Scientist: The target is a response regulator transcription factor from a Nitrososphaerota archaeon, possibly just one domain of it: MALDKPRVMIVLEDNDAITNLAGLLWLKSYEVYKASTAEECLSKISELGNRKIHVVIVSQQIALDGRAMLIVNLKRTNGETKILVVADEDTDKTKILDYGADEFTLKPISPENVADKLFMLLTREVVSDNR

The starting binder is this nanobody: QVQLQESGGGLVQAGGSLRLSCAASGSVSSSDPMGWYRQAPGKEREFVATIISARLLYYADSVKGRFTISRDNAKNTVYLQMNSLKPEDTAVYYCAVLGFSSGSTGLLAPYWGQGTQVTVSS

Predicted complex (target, then binder):
Amino acid sequence: MALDKPRVMIVLEDNDAITNLAGLLWLKSYEVYKASTAEECLSKISELGNRKIHVVIVSQQIALDGRAMLIVNLKRTNGETKILVVADEDTDKTKILDYGADEFTLKPISPENVADKLFMLLTREVVSDNR
Amino acid sequence: QVQLQESGGGLVQAGGSLRLSCAASGSVSSSDPMGWYRQAPGKEREFVATIISARLLYYADSVKGRFTISRDNAKNTVYLQMNSLKPEDTAVYYCAVLGFSSGSTGLLAPYWGQGTQVTVSS
């Protein structure tokens, strides 16, 4: 474990979805942040300085907007940051992963399913990524 | 501005029941997660119960089956029904609401009430 609390940024359009997810993640000992747009997400990450965000949870619409500019910028400037995309059920998931997203989950958002995916992403990075 | 007012604490014998209430006012949305925490003398504040939504209710293991959290959205009030009380439940009980900070950080953090004393005699 590299840090005291994993830091997560939630980038979704639906304020109720943000609140429900954030509440559960806070109870699971995550440090939780939000942003409403790709630009706000990047700005807040820059303002956090050396307090690295470990996972960005982002809606498909925000993630893919501007030819996936958020994903591209995150991987370029914060390459260890994992990206979890909340995808529409009927989407081409291969395309999401090809842009550089690390994982996806399908709408409708289940806070428990998101928490499980976060745990897998963080555990997989710690245990397996050197091999 | 967030204001939380707890009530319903008091002295009760082991095996008894109490119902705590927390009325929220100010900039608290009925969808904001709310919960109860407690602090016994000489101990750290610990989680008791949280209601994130009507379907997302969480309890500490030490209170499961004995305590029930509920919410009246019309009154913006959260309740903690405490049954089968034990001396180890003695603590100051704090209501909390989880909100994102108003500044540029966007960090989720709790706002705390002033607390209400619960004392369970053996």
């Amino acid at each position: 474990m590299a840090l005291d609390k994993p830091r997560v940024m939630i980038v979704l359009e639906d304020n109720d979805a943000i609140t429900n997810l954030a509440g559960l993640l806070w109870l699971k000992s995550y440090e939780v942040y939000k942003a409403s747009t790709a630009e706000e997400c990047l700005s807040k990450i820059s303002e956090l300085g050396n307090r690295k965000i470990h996972v960005v949870i982002v809606s498909q619409q925000i993630a893919l907007d501007g030819r996936a500019m958020l994903i591209v910028n995150l991987k370029r400037t914060n390459g260890e940051t994992k990206i979890l995309v909340v995808a529409d059920e009927d989407t081409d998931k291969t395309k999401i992963l090809d842009y550089g997203a690390d994982e996806f989950t399908l709408k409708p958002i289940s806070p428990e399913n998101v928490a499980d995916k976060l745990f897998m992403l963080l555990t997989r990075e710690v245990v397996s990524d050197n091999r | 501005q967030v204001q939380l007012q707890e009530s319903g604490g008091g002295l009760v014998q082991a095996g008894g029941s109490l119902r705590l209430s927390c009325a929220a006012s100010g900039s608290v949305s009925s969808s904001d997660p709310m919960g109860w925490y407690r602090q016994a003398p000489g101990k750290e504040r610990e989680f008791v119960a949280t209601i994130i939504s009507a379907r997302l209710l969480y309890y500490a293991d030490s209170v499961k089956g004995r305590f029930t959290i509920s919410r009246d959205n019309a009154k913006n009030t959260v309740y903690l029904q405490m049954n089968s009380l034990k001396p180890e439940d003695t603590a100051v009980y704090y209501c909390a609401v989880l909100g994102f900070s108003s500044g540029s950080t966007g960090l989720l953090a709790p706002y705390w009430g002033q607390g209400t004393q619960v004392t369970v005699s053996s």

Numbering each chain sequentially, how does it sit?

Colleague: It covers a helix and a neighbouring strand. Binder Y37, L98, L108 and P110 gather around the target's helical W26. In CDR2, I52 meets target N20, G23 and L24, while Y58 hydrogen-bonds to target E112. In CDR3, the backbones of G106 and L108 pair with strand residues K34 and V32. All structures and binding effects here are predictions and may be mistaken.

Scientist: What happens with S to G at position 31, in CDR1, and T to R at position 105, in CDR3?

Colleague: That candidate ranks far worse. Binder S31 only grazes target D16 and T19, as T105 does Y33 and K44, yet the mutant has no reliable placement. Arginine might be repelled by K44, or glycine might loosen CDR1.

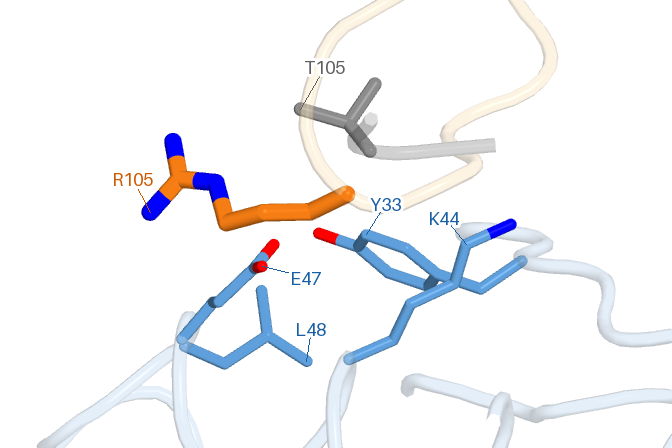
T to R at position 105 near target Y33, K44, E47 and L48, with the old side chain gray, the new orange and target residues blue. Each close-up shows one of several predicted models, with close polar atoms joined by dashes; only those that persist from model to model count as bonds in the text.

Scientist: And G to W at position 106 with L to F at position 107, both in CDR3?

Colleague: It scores far below the start. Originally, G106 bonds to target K34 and L107 rests against E31 and Y33. With two adjacent aromatics, the binding position becomes uncertain, perhaps because this loop cannot accommodate both.

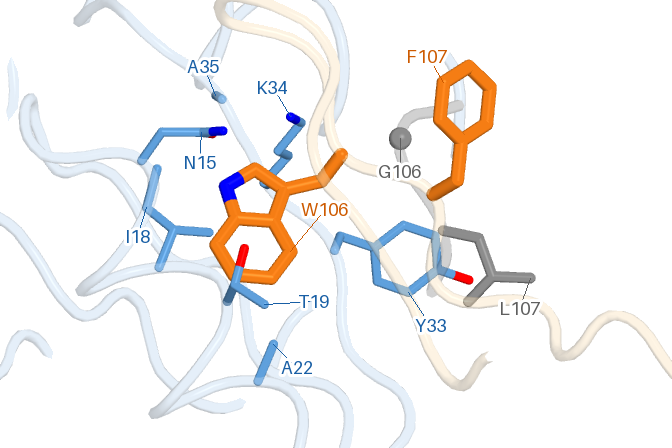
G to W at position 106 and L to F at position 107, overlaid on the earlier pose, with target Y33 and K34.

Scientist: How about L to F at position 98 and S to Y at position 104, also in CDR3?

Colleague: The pair ranks far worse. Binder L98 lies against target W26, and S104 brushes K44 and E47. No dependable arrangement emerges for the mutant, and either larger side chain could be responsible.

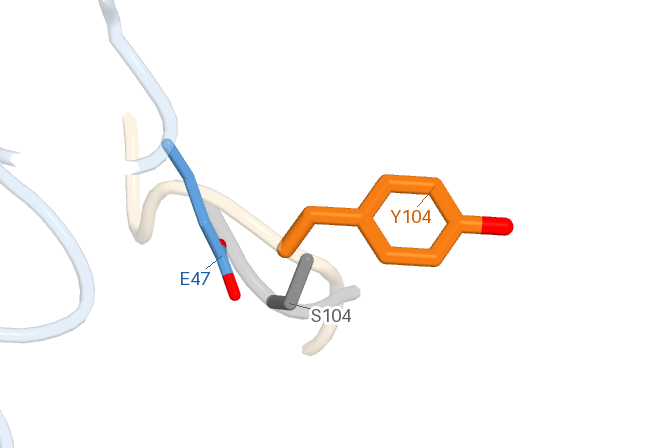
S to Y at position 104, with target E47.

Scientist: What does G to S at position 99 do in that loop?

Colleague: It ranks better, giving a new best design so far. Neither residue touches the target consistently, so contacts don't explain the gain. Serine is less flexible than glycine and may steady the loop between L98 and F100.

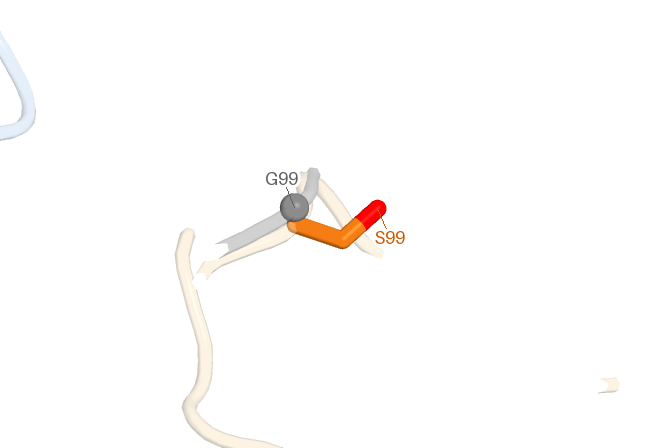
G to S at position 99, with no target residue close enough to draw.

Scientist: With S99 kept, what about L to F at position 98 and S to D at position 104?

Colleague: That is expected to reduce affinity. F98 still meets target W26, but D104 loses the serine's hydrogen bond to target E47, present in the S99 design. Two neighbouring acids may repel, though phenylalanine could also contribute.

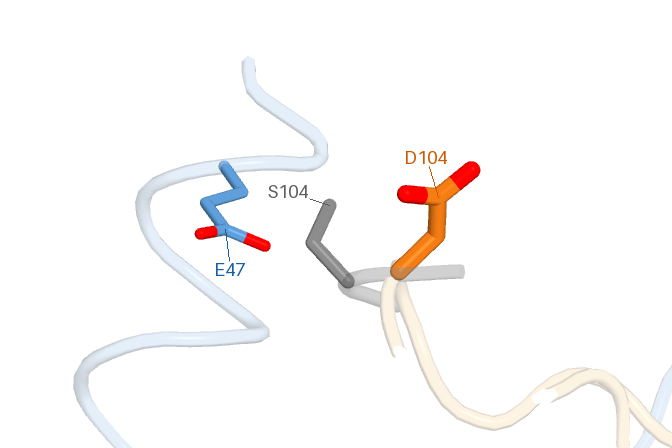
S to D at position 104, with target E47.

Scientist: Take L to E at position 107 and A to R at position 109, in CDR3.

Colleague: Together they are expected to enhance affinity, and both carry forward. E107 keeps leucine's contacts with target E31 and Y33, despite sharing E31's charge, while position 109 has no lasting contact before or after. Binder F100 gains target V32, and G106 loses its bond to K34. The loop may settle differently, but neither mutation can be credited alone.

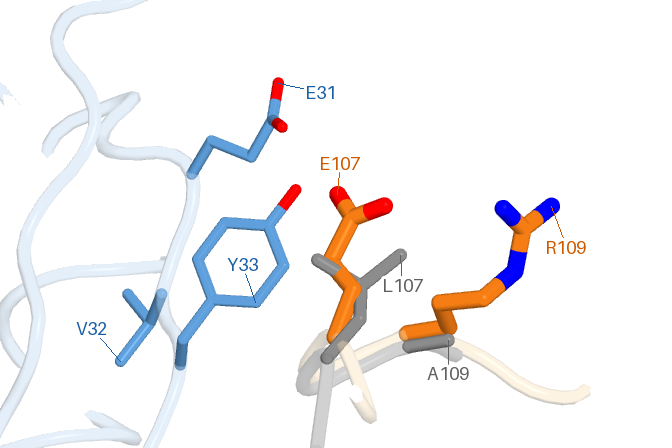
L to E at position 107 and A to R at position 109, with target E31, V32 and Y33.

Scientist: Then E to R at position 107?

Colleague: It ranks about level, so E107 stays. Arginine still meets target E31 and Y33, but approaches the target's positive R51, trading one like-charge pairing for another. Binder Y37, T105 and L108 also lose contacts with target W26, Y33 and V32, respectively.

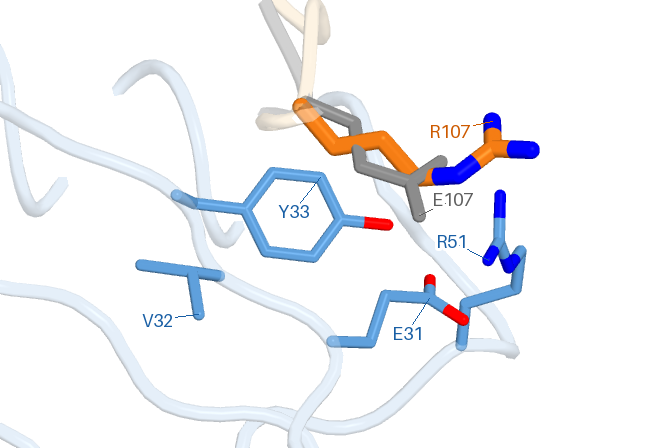
E to R at position 107, with target E31, V32, Y33 and R51.

Scientist: In CDR2, how does I to V at position 52 fare?

Colleague: It scores below the best design so far. Valine retains target N20 and G23 but no longer reaches L24. Isoleucine's extra carbon probably completes a hydrophobic fit against the helix.

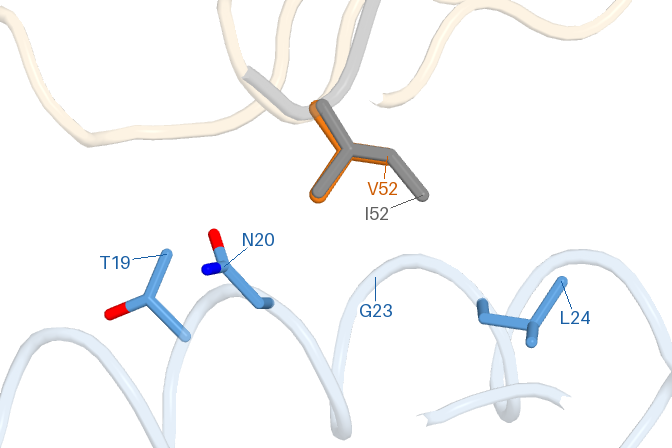
I to V at position 52, with target N20, G23 and L24.

Scientist: And L to V at position 108, in CDR3?

Colleague: Predicted affinity falls sharply. The backbone bond to target V32 survives, but valine gives up A22 and W26 and meets Y33 and K34 instead. Nearby contacts rearrange, with binder F100 losing V32 and Y33. The shorter side chain apparently cannot bridge strand and helix.

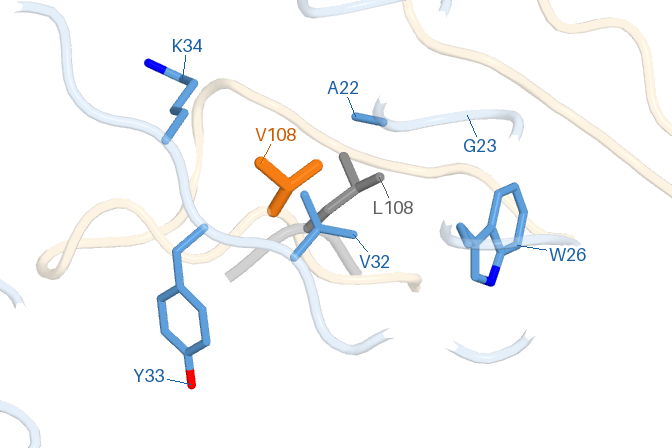
L to V at position 108, with target A22, W26, V32, Y33 and K34.

Scientist: What about S to G at position 104?

Colleague: The ranking hardly moves, and serine stays. In this design it only skims target K44 and E47, and glycine still skims E47, so the hydroxyl seems dispensable.

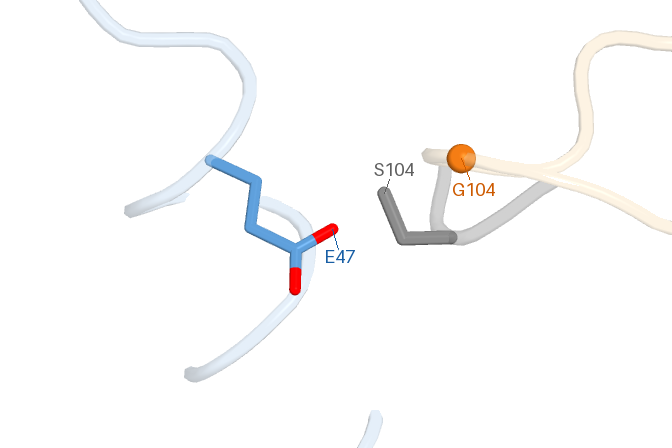
S to G at position 104, with target E47.

Scientist: Suppose we combine L to Y at position 98 with T to F at position 105.

Colleague: That candidate scores far below the best design so far. Y98 remains against target W26, but binder Y37 loses that contact. F105 keeps threonine's contacts with target E47 and L48 while dropping Y33. Crowding around W26 is plausible, although the mutations' effects can't be separated.

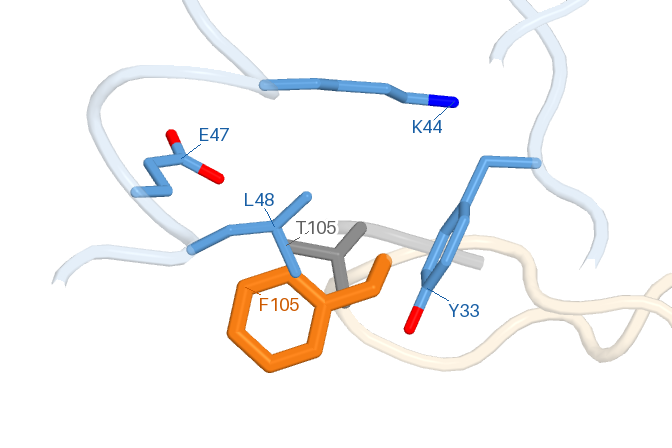
T to F at position 105, with target Y33, K44, E47 and L48.

Scientist: How does L to M at position 108 compare?

Colleague: Expected affinity is essentially unchanged, so leucine remains. Methionine loses the packing against target V32 but keeps the backbone bond and, unlike valine, reaches A22 and W26. That suggests reaching the helix is what matters.

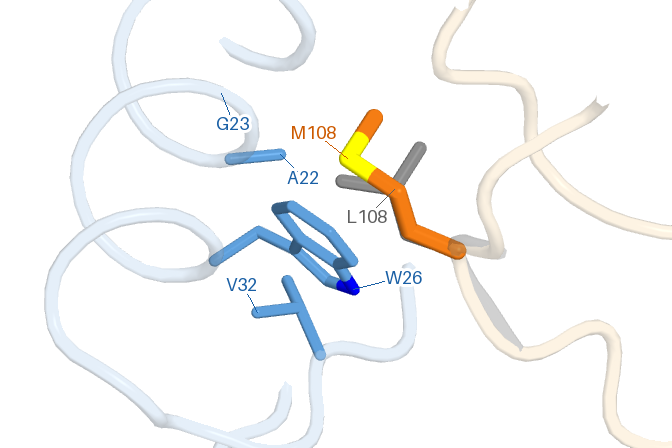
L to M at position 108, with target A22, W26 and V32.

Scientist: And L to V at position 56, in CDR2, with G to A at position 106?

Colleague: This one ranks worse. Binder L56 lies against target N20, which valine fails to hold. A106 stays loosely near the strand, as glycine does, while binder T105 loses target Y33. Either change could account for the decline.

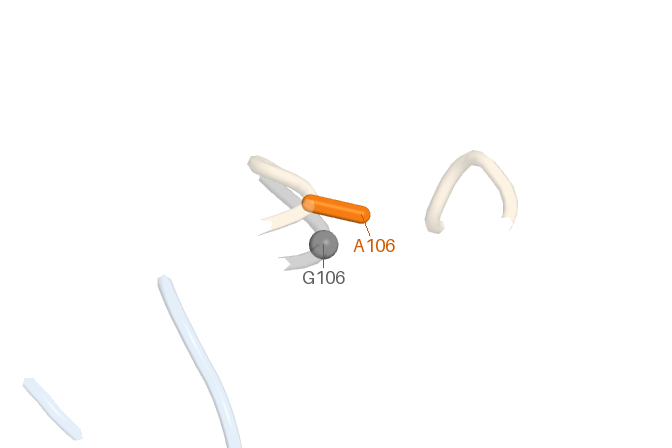
G to A at position 106, with no target residue close enough to draw.

Scientist: What does G to W at position 106 do by itself?

Colleague: It scores about the same, and glycine stays. W106 restores the backbone bond to target K34 and leans on K44, but binder F100, T105 and E107 lose target V32, L48 and E31, respectively. Gains and losses may cancel.

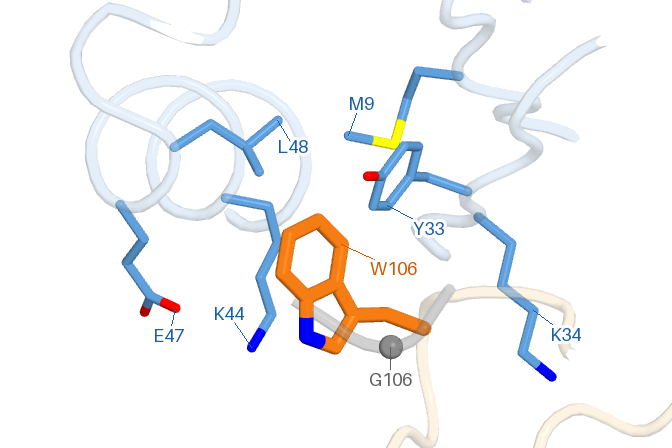
G to W at position 106, with target Y33, K34, K44, E47 and L48.

Scientist: And E to F at position 107?

Colleague: It ranks roughly even, leaving E107 in place. Phenylalanine meets target E31 and Y33 without the like charge, but binder T105 loses Y33 and L108 loses packing against V32. W106 and F107 are thus each tolerated here, so their earlier result may reflect the combination or the starting loop.

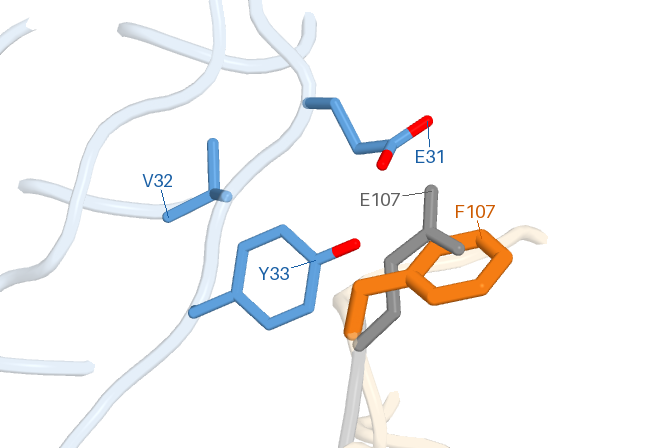
E to F at position 107, with target E31, V32 and Y33.

Scientist: What about Y to N at position 58, in CDR2, with G to Y at position 106?

Colleague: They are expected to reduce affinity greatly. N58 keeps target L27 but loses L24 and E112, including the hydrogen bond. Y106 meets target Y33 and K44 and bonds to K34, while binder E107 loses E31. Since position 106 tolerates tryptophan, losing Y58 is the likelier cause, though it isn't isolated.

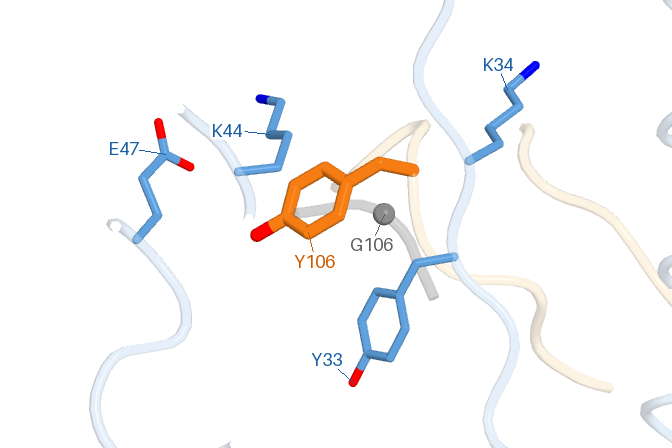
G to Y at position 106, with target Y33, K34, K44 and E47.

Scientist: And L to T at position 98?

Colleague: It ranks worse. Threonine still touches target W26, but being smaller and more polar, it probably covers the ring less well.

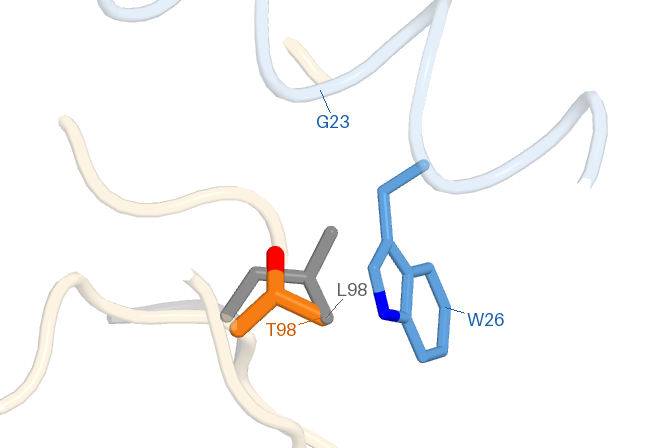
L to T at position 98, with target G23 and W26.

Scientist: Which design comes out best overall?

Colleague: The one carrying S99, E107 and R109, which ranks far better than the start and has a confidently predicted interface: QVQLQESGGGLVQAGGSLRLSCAASGSVSSSDPMGWYRQAPGKEREFVATIISARLLYYADSVKGRFTISRDNAKNTVYLQMNSLKPEDTAVYYCAVLSFSSGSTGELRPYWGQGTQVTVSS

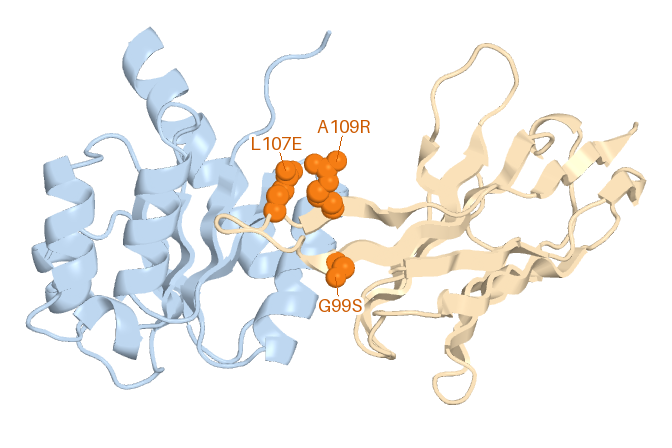
The final complex, with the target pale blue, the binder pale orange and side chains that differ from the start as orange spheres.

Scientist: So what does this target want from a binder?

Colleague: The predictions favor hydrophobic cover around target W26, from binder Y37, L98, P110 and a side chain at 108 with the reach of leucine or methionine. That residue also bonds to the target strand through its backbone, while F100 spans helix and strand. In CDR2, they favor isoleucine at 52 for reaching target L24 and, less certainly, L56 against N20 and Y58 bonded to E112.

Serine at 99 and the E107 and R109 pair are favored too, possibly for loop shape. Position 107 accepts either charge or an aromatic, 104 accepts glycine, and 106 accepts tryptophan. Avoid valine at 52 or 108 and threonine at 98. Be wary of aromatics at 98 and bulk at 105, which appear only in paired mutations but rank worse each time.